The target is bacterial phosphoglycolate phosphatase, whose sequence here may be one domain of the protein: MVKKLFLFDFDGVLVDSLDVYEQTVRRCLERIGTPIIQDRADYLDLFDDNFYEAMAAKGVDLAAFMKAADETRDAVDYGKMKPFHPIMPVLDRLCRHHVLLVISSNFTKAIQNVLARIRFDFCFQEILGADVRFSKKEKILYAMERYGMDPDRTYYVGDTAGDVREGRAAGVRTVAVTWGWHSREKLAAAGPEFLVDNPVELLDI
The binder is a nanobody, numbered like the target sequentially along the chain shown, and its starting sequence is: QVQLQESGGGLVQPGGSLRLSCAASGTDLSSNATGWYRQAPGKERELVASIGTAGRTNYAESVEGRFTISRDNVKNTLYLQMNSLKPEDTAMYYCRDFRTSSWGQGTQVTVSS

Here is the predicted structure of the unmutated complex.
């Protein structure tokens, strides 16, 4: 069996975090005087591309936003983030033969704590959060160099059109899962190599 | 300042064993993913084994079943137990701290009859 590198987005792939982070991001944006989110559709549109680039394009001061996010981190109710349970046995099978990492726009420590609580942490070699790089593309390239994996054996698993675009920009195989934040229709339009409705399908790619 | 010092290399006959050590300072290996790489003459440096923060190990196919990566969090030291050594295992071996992307100076392993 050929060893592969699987890079998983956290939010909307491993855990159901949409309500928690929509509220958190909205509050941070209001706190810094750039309330660009009026409804859920506004929030989800920020993930059509890289989240931080999209916010900057709408006039958000990213340094101020990151400071506000850090100052309010303890108020985030991580207990409301439920795991997508059907992926658990799939991760267990994948990590027996393959290298698994988490790549996320969230802080590494927060992701570590949630994964430990829901018992998903054992399957992963590393977690590369926002404190490593802003760009998911950069994290993907970093992971390939570190683990010595070619693009043809590297899979980026995300749930947004932005994930598909960043994976393509990194030159890796793009996997879009339909149980997360973006609709199946939006994901299909982004043109992923694989469109996955059921976690068990990850075993066959 | 991060420093990584490898030791335990040497000359060994085919079928023999060696244990490599990597002592770390300026970084806490218990909180980092870390790994062993090797570079044979004329070849690119390749990952041999890695260990994640939660203890998940990963091995190159060429060494699986023969090599064991481990760490001692009290001594802040990464180990590579190398059994059933083959001539193709001959290389300079390096440890790497993934958090800081720091490398050691390397230790030579030579397997010859």
């Amino acid at each position: 069996m050929v060893k592969k590198l699987f890079l998983f987005d956290f939010d909307g792939v491993l855990v159901d975090s949409l309500d928690v982070y929509e509220q958190t991001v909205r509050r941070c944006l209001e706190r810094i005087g750039t309330p660009i989110i009026q409804d859920r559709a506004d929030y989800l549109d920020l993930f059509d591309d890289n989240f931080y680039e999209a916010m900057a394009a709408k006039g958000v001061d990213l340094a101020a936003f990151m400071k506000a996010a850090d100052e309010t981190r303890d108020a985030v109710d991580y207990g409301k983030m439920k795991p997508f349970h059907p992926i658990m046995p799939v991760l267990d099978r994948l990590c027996r033969h393959h290298v698994l990492l988490v790549i996320s726009s969230n802080f590494t420590k927060a992701i570590q704590n949630v994964l430990a609580r829901i018992r998903f942490d054992f399957c992963f070699q590393e977690i590369l959060g926002a404190d490593v790089r802003f760009s998911k593309k950069e994290k993907i390239l970093y992971a390939m160099e570190r683990y010595g994996m070619d693009p043809d054996r590297t899979y980026y698993v995300g749930d947004t059109a932005g994930d598909v675009r960043e994976g393509r920009a990194a030159g890796v195989r793009t996997v879009a899962v339909t149980w997360g934040w973006h609709s199946r229709e939006k994901l299909a339009a982004a043109g992923p190599e694989f469109l996955v409705d059921n976690p068990v399908e990850l075993l066959d790619i | 300042q991060v420093q990584l010092q490898e030791s335990g290399g040497g000359l060994v006959q085919p079928g023999g064993s060696l244990r490599l050590s990597c002592a770390a300072s300026g970084t806490d290996l218990s909180s980092n993913a870390t790994g062993w790489y090797r570079q044979a003459p004329g070849k690119e440096r390749e990952l041999v084994a890695s260990i994640g923060t939660a203890g998940r190990t990963n091995y190159a196919e060429s060494v699986e079943g023969r090599f064991t990566i481990s760490r001692d969090n009290v001594k802040n030291t990464l180990y590579l137990q190398m059994n059933s050594l083959k001539p193709e295992d001959t290389a300079m071996y390096y440890c790497r701290d993934f958090r800081t992307s720091s490398w050691g100076q390397g230790t030579q392993v030579t397997v010859s009859s």
Every structure, contact and binding effect described here is computed, and none has been measured.

The first variant carries Phe98→Ala, in CDR3 of the binder, and this mutation is computed to be strongly unfavorable. In the parent sequence, Phe98 lies against Glu126, Arg146 and Tyr147 of the target, and its backbone hydrogen-bonds to Arg146. With alanine, the model no longer places the binder with confidence, so no replacement contacts can be read. The likely reason is the loss of a large aromatic surface, since alanine offers only a methyl group. The parent sequence is unchanged.

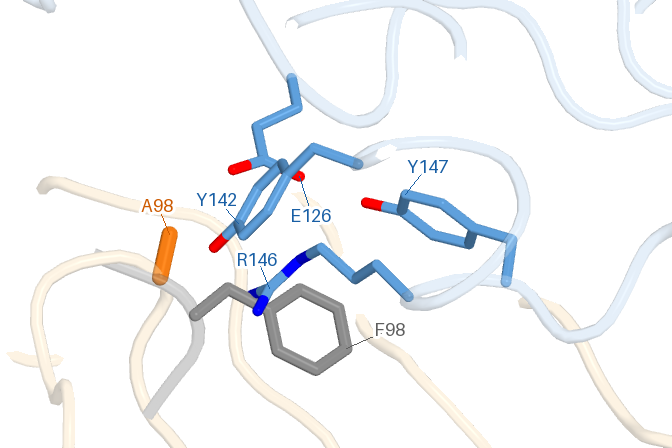
Close-up of Phe98→Ala, with the old side chain in gray, the new one in orange and target residues Glu126, Tyr142, Arg146 and Tyr147 in blue. Only one of the repeated predictions is pictured each time, with dashes for its possible hydrogen bonds; the text follows the consensus of the predictions, so the two can differ.

Gly52→Asn, in CDR2, comes next, again made in the starting sequence. Computed binding goes down by a large margin, and the parent sequence stands. Gly52 makes only slight contact with the target's Gln125, so little direct contact is at stake. Asparagine brings a polar side chain to a position that had none, and the modelled complex loses its confident arrangement. The added bulk may be hard to fit in so close to the target, though the contacts alone do not prove it.

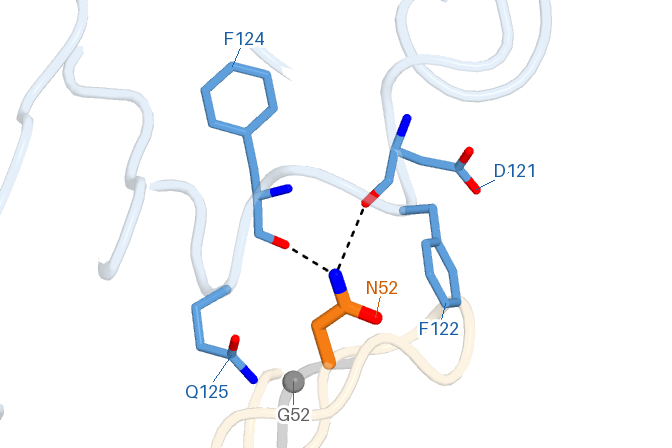
Close-up of Gly52→Asn, with target residues Asp121, Phe122, Phe124 and Gln125.

A triple variant, Ala33→Thr + Gly52→Leu + Phe98→Arg, changes CDR1, CDR2 and CDR3 together. It is predicted to impair binding severely and is not carried forward. In the parent sequence, Ala33 rests against Glu126, Gly52 grazes Gln125, and Phe98 covers Glu126, Arg146 and Tyr147. None of the three new residues has a reliable modelled position. Arginine at 98 would put a positive charge near the target's Arg146, a plausible source of repulsion, but the three mutations are not separated here and none can be blamed alone.

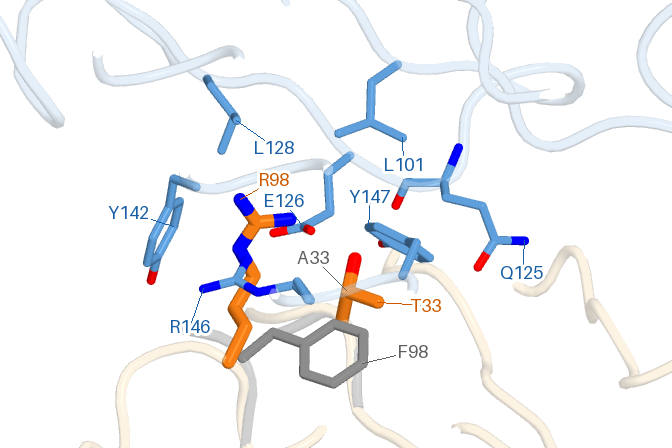
Close-up of Ala33→Thr and Phe98→Arg, laid onto the pose of the parent sequence, with target residues including Gln125, Glu126, Tyr142, Arg146 and Tyr147.

Phe98→Gly returns to the CDR3 phenylalanine as a single mutation. It is computed to be strongly unfavorable, and the parent sequence is kept. Glycine has no side chain with which to replace the contacts to Glu126, Arg146 and Tyr147, and the prediction again yields no trustworthy pose. As with alanine, the missing aromatic surface is the simplest explanation.

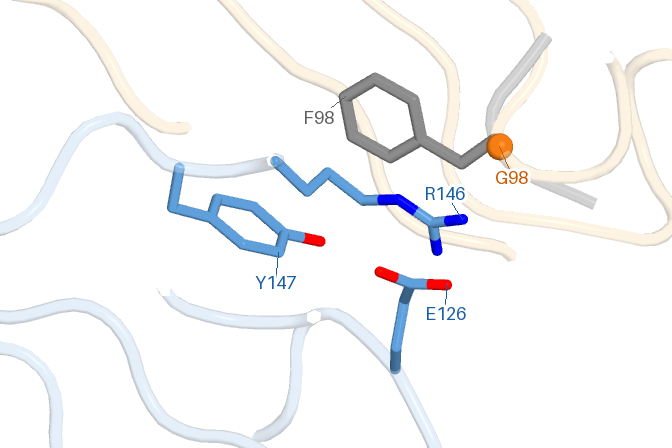
Close-up of Phe98→Gly, laid onto the pose of the parent sequence, with target residues Glu126, Arg146 and Tyr147.

The next variant combines Thr53→Ile + Ala54→Val in CDR2 with Ser101→Phe in CDR3. Together these mutations are predicted to be very harmful, so the parent sequence remains as it was. Before the change, Thr53 has light contact with Gln112 and Gln125, Ala54 sits against Asp121, and Ser101 just reaches Arg146. Afterwards the model gives no dependable interface. All three mutations add hydrophobic bulk, which may be poorly accommodated among these largely polar neighbors, but the variant does not show which of them matters.

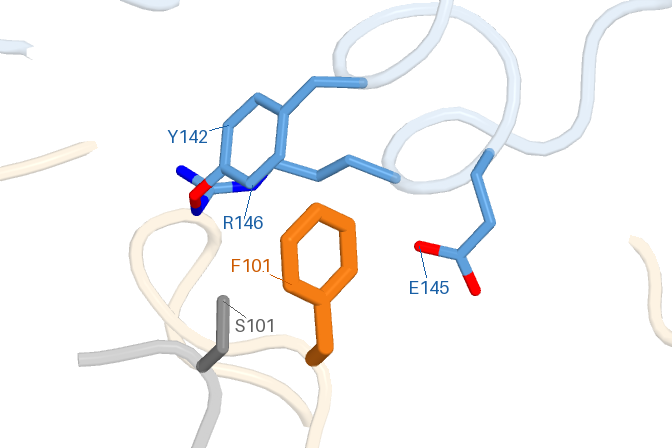
Close-up of Ser101→Phe, with target residues Tyr142, Glu145 and Arg146.

Ser50→Leu + Arg56→Phe + Tyr59→Asp places three mutations in CDR2. Computed binding falls steeply, and the variant is set aside. In the parent sequence, Ser50 hydrogen-bonds to Gln125, while Arg56 lies against Cys95 and Phe122 and uses its backbone to bond with Gln125. The backbone of Tyr59 bonds to Lys3. No confident pose replaces this network. Leucine cannot form the hydrogen bond of Ser50, and phenylalanine lacks the charge of Arg56; either loss could contribute, and the two cannot be told apart.

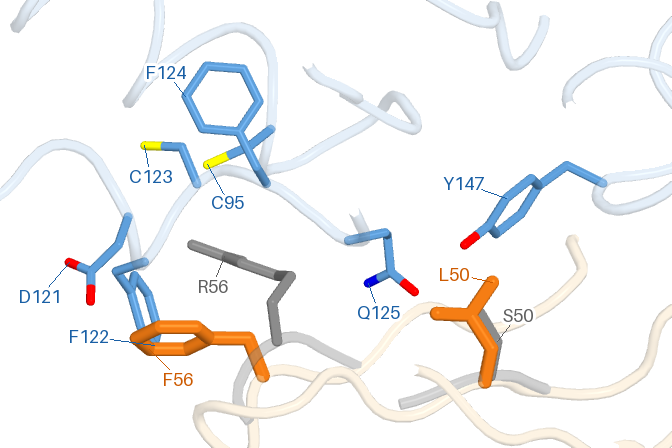
Close-up of Ser50→Leu and Arg56→Phe, laid onto the pose of the parent sequence, with target residues including Cys95, Phe122, Cys123 and Gln125.

Ile51→Phe, also in CDR2, is a single mutation in the starting sequence. It is computed to be strongly favorable, and the variant becomes the new parent sequence. Residue 51 itself hardly explains this, as both isoleucine and phenylalanine have only marginal contact with Gln125. The changes appear elsewhere: the Arg56 side chain gains a hydrogen bond to the backbone of Phe122 and contact with Cys123, and Arg96 now lies against Arg146, while Phe98 gives up its contact with Glu126. One inference is that the larger aromatic ring supports CDR2 from within the binder and helps Arg56 indirectly.

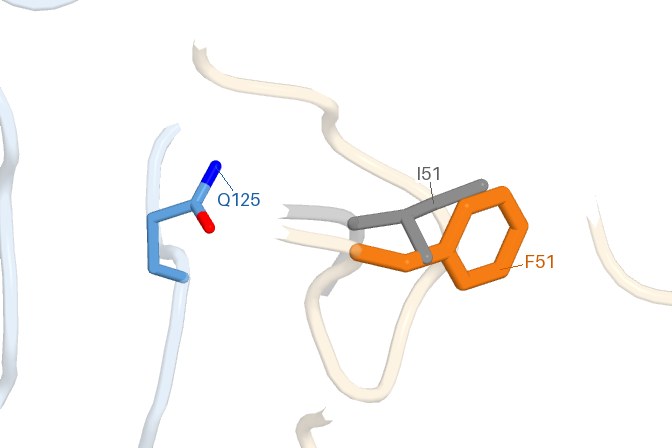
Close-up of Ile51→Phe, with target residue Gln125.

With Phe51 in place, Ala54→Phe is tested alone in CDR2. It is predicted to be harmless, with computed binding about level, and the parent sequence keeps Ala54. The local contacts change a good deal: Ala54 only skims Asp121, whereas Phe54 spreads over Gln112, Asp121, Phe124 and Ile127. Ser101 also gains a hydrogen bond to Tyr142. Against this, Arg56 loses contact with Cys123, Asn58 with Val99, and Arg96 with Arg146. The gains and losses may simply offset each other.

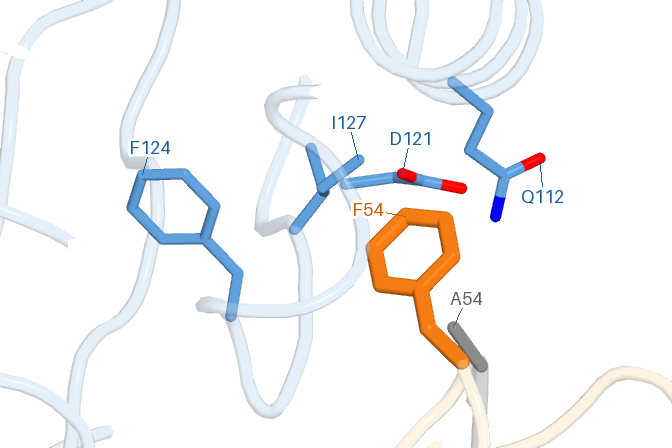
Close-up of Ala54→Phe, with target residues Gln112, Asp121, Phe124 and Ile127.

Thr53→Ile + Thr57→Glu + Phe98→Ile joins two CDR2 mutations to one in CDR3. The combination is computed to be strongly unfavorable and does not replace the parent sequence. There, Thr53 and Gln125 are bonded backbone to backbone, Thr57 meets Gln125 only lightly, and Phe98 lies against Arg146 and Tyr147 while its backbone bonds to Tyr142 and Arg146. The new residues have no settled placement. Isoleucine at 98 is hydrophobic but not aromatic, which may matter, although this variant cannot isolate the effect.

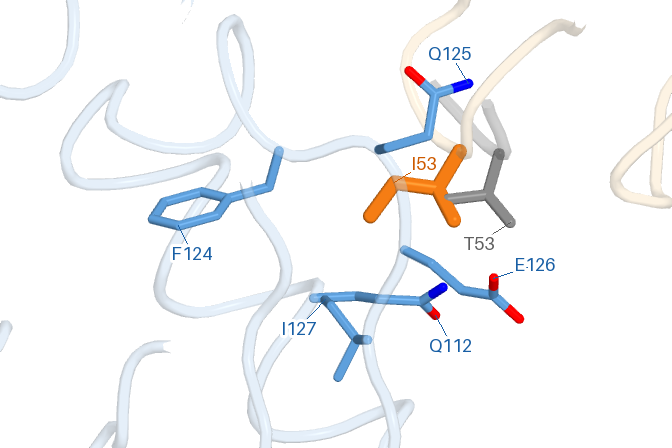
Close-up of Thr53→Ile, with target residues Gln112, Phe124, Gln125, Glu126 and Ile127.

Another triple variant, Ser50→Tyr + Arg56→Tyr + Phe98→Leu, alters two CDR2 positions and the same CDR3 phenylalanine. It is predicted to impair binding greatly, leaving the parent sequence in place. Ser50 supplies a hydrogen bond to Gln125. The Arg56 side chain bonds to the backbone of Cys95 and Phe122 and lies against Cys95 and Cys123. Phe98 covers Arg146 and Tyr147. Once all three are replaced, the model finds no reliable pose. Tyrosine in place of Arg56 removes a positive charge, and leucine in place of Phe98 removes an aromatic ring; how the damage divides among the three is unknown.

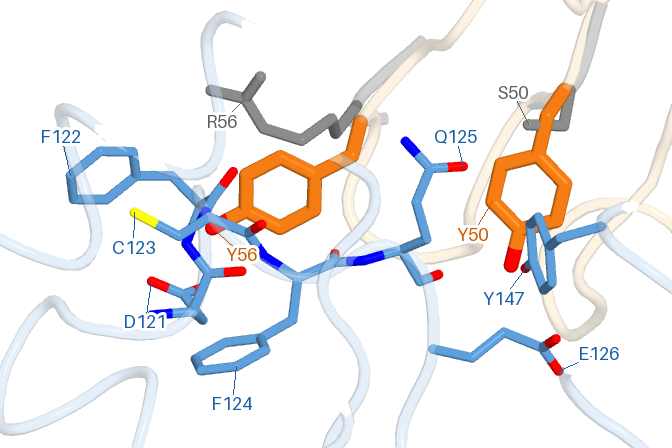
Close-up of Ser50→Tyr and Arg56→Tyr, laid onto the pose of the parent sequence, with target residues including Phe122, Cys123, Gln125 and Tyr147.

Phe98→Ile now appears by itself in CDR3. Computed binding drops sharply, and the parent sequence is retained. Phe98 contributes contact with Arg146 and Tyr147 along with backbone bonds to Tyr142 and Arg146, and with isoleucine the interface is no longer predicted with confidence. Since isoleucine is also hydrophobic and fairly large, greasiness alone appears insufficient here; the flat aromatic ring seems to be what is missed.

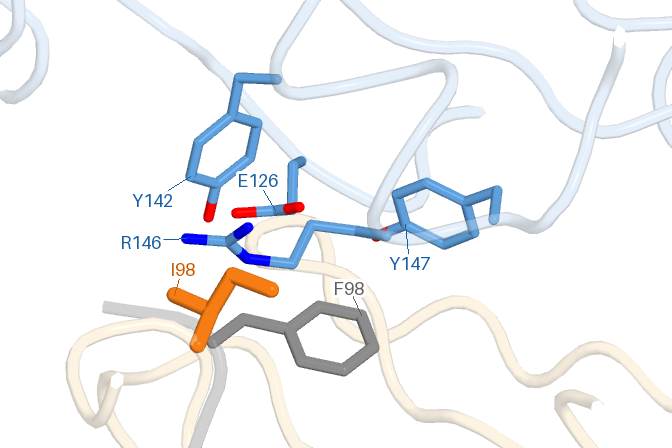
Close-up of Phe98→Ile, laid onto the pose of the parent sequence, with target residues Glu126, Tyr142, Arg146 and Tyr147.

Arg56→Ile isolates the CDR2 arginine. The mutation is predicted to be very harmful and is not adopted. This time contacts can be compared: Ile56 still touches Cys95, Cys123 and Gln125, and its backbone keeps the bond to Gln125. What disappears is the pair of side-chain hydrogen bonds to the backbone of Cys95 and Phe122. The binder also shifts on the target, and Arg96 loses its contact with Arg146. Isoleucine can fill space but cannot hydrogen-bond through its side chain, which probably accounts for much of the loss.

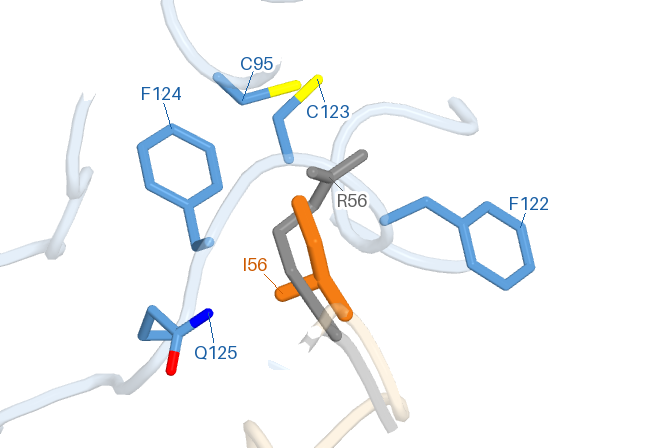
Close-up of Arg56→Ile, with target residues Cys95, Phe122, Cys123, Phe124 and Gln125.

Ala33→Leu + Ser50→Gln + Thr53→Ala spans CDR1 and CDR2. Taken together, the mutations are computed to be strongly unfavorable, and the parent sequence carries on. In it, the small Ala33 sits against Glu126, Ser50 hydrogen-bonds to Gln125, and Thr53 shares a backbone bond with the same glutamine. The variant has no confident pose. Leucine and glutamine are both larger than the residues they replace, so crowding is possible, but the contacts do not settle the cause.

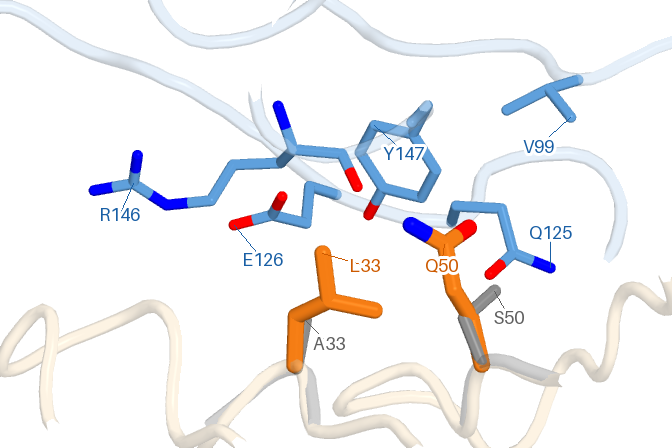
Close-up of Ala33→Leu and Ser50→Gln, laid onto the pose of the parent sequence, with target residues Val99, Gln125, Glu126, Arg146 and Tyr147.

Phe51→Ser replaces the CDR2 phenylalanine with a small polar residue. It is predicted to impair binding severely, so Phe51 stays in the parent sequence. Direct contact is nearly the same, as Ser51 also does no more than brush Gln125. Elsewhere, Phe98 regains contact with Glu126 and Arg96 loses contact with Arg146. These small shifts do not explain so large an effect. Loss of hydrophobic bulk that supports the loop is a reasonable inference, in line with the gain computed for Ile51→Phe.

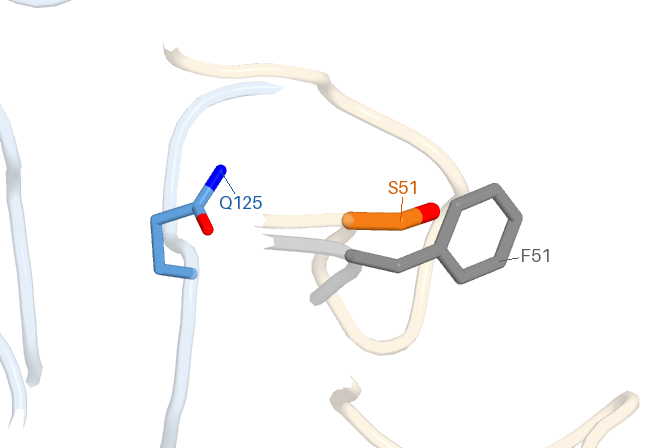
Close-up of Phe51→Ser, with target residue Gln125.

Ala54→Phe + Thr100→Leu + Ser101→Asp brings the CDR2 phenylalanine back alongside two CDR3 mutations. Computed binding goes up plainly, and this variant becomes the parent sequence. Phe54 again covers Gln112, Asp121, Phe124 and Ile127. Asp101 hydrogen-bonds to Tyr142, where Ser101 had only slight contact with Arg146, and position 100 has no steady target contact before or after. Asn58 loses its contact with Val99, and Arg96 loses that with Arg146. Because Ala54→Phe alone is computed to be neutral, the gain seems to depend on the CDR3 mutations or on the combination, and which of these is not resolved.

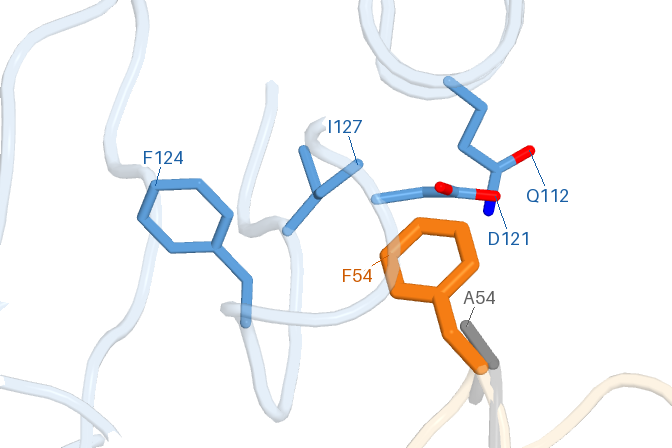
Close-up of Ala54→Phe in the triple variant, with target residues Gln112, Asp121, Phe124 and Ile127.

Phe54→Ser + Arg99→Thr + Asp101→Gly starts from that new parent sequence. The set is computed to be strongly unfavorable and is rejected. Phe54 loses its broad contact with Gln112, Asp121, Phe124 and Ile127, and Ser54 offers only a hydrogen bond to the backbone of Phe124. Gly101 cannot keep the side-chain bond to Tyr142. Thr99 gains slight contact with Arg146, and the backbone of Phe98 gains a bond to Tyr142. Lost hydrophobic surface and a lost polar contact both fit the result, but their shares are not separated.

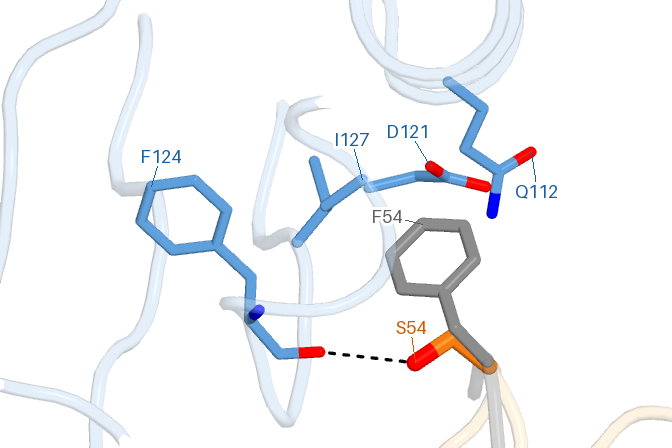
Close-up of Phe54→Ser, with target residues Gln112, Asp121, Phe124 and Ile127.

The best design overall is therefore the variant with Phe51, Phe54, Leu100 and Asp101, whose computed binding is far better than that of the starting sequence: QVQLQESGGGLVQPGGSLRLSCAASGTDLSSNATGWYRQAPGKERELVASFGTFGRTNYAESVEGRFTISRDNVKNTLYLQMNSLKPEDTAMYYCRDFRLDSWGQGTQVTVSS

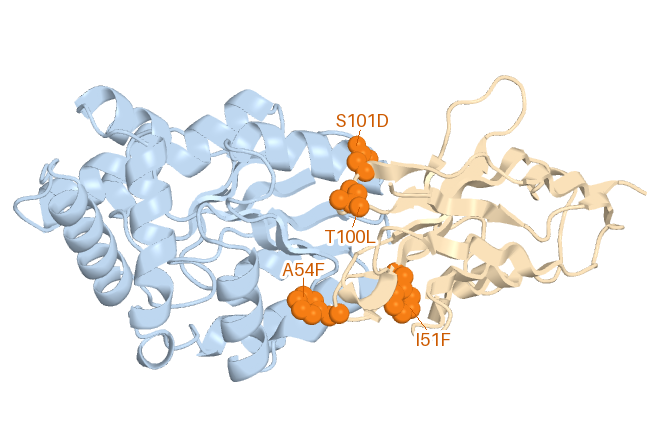
The whole final complex, with the target in pale blue, the binder in pale orange and the side chains that differ from the starting sequence as orange spheres.

For this target, the predictions favor a binder that rests on CDR2 and CDR3. The clearest requirement is an aromatic side chain at position 98, against Arg146 and Tyr147: alanine, glycine and isoleucine each fail alone, and arginine and leucine appear only in failing combinations. Position 56 favors arginine, which can bond to the backbone of Cys95 and Phe122; isoleucine fills much of the same space but fares far worse. Position 51 favors a large aromatic residue over isoleucine, and serine is strongly disfavored, even though direct target contact there is slight. At position 52, glycine is best left alone, since asparagine is harmful by itself and leucine occurs only in a failing group.

Other lessons are less certain. Phenylalanine at 54 covers a patch formed by Gln112, Asp121, Phe124 and Ile127, yet it helps only in company with Leu100 and Asp101. An acidic residue at 101 can reach Tyr142, but its own contribution is untested. Small residues at 33 and 50, and threonine at 53, are sensible to keep, because every variant that changes them does badly, though always alongside other mutations. Arg96, which forms a salt bridge with Glu145, is never varied, so its importance remains an expectation. What the predictions advise against most clearly is trimming the aromatic residue at 98, removing the charge at 56, or placing a small polar residue at 51.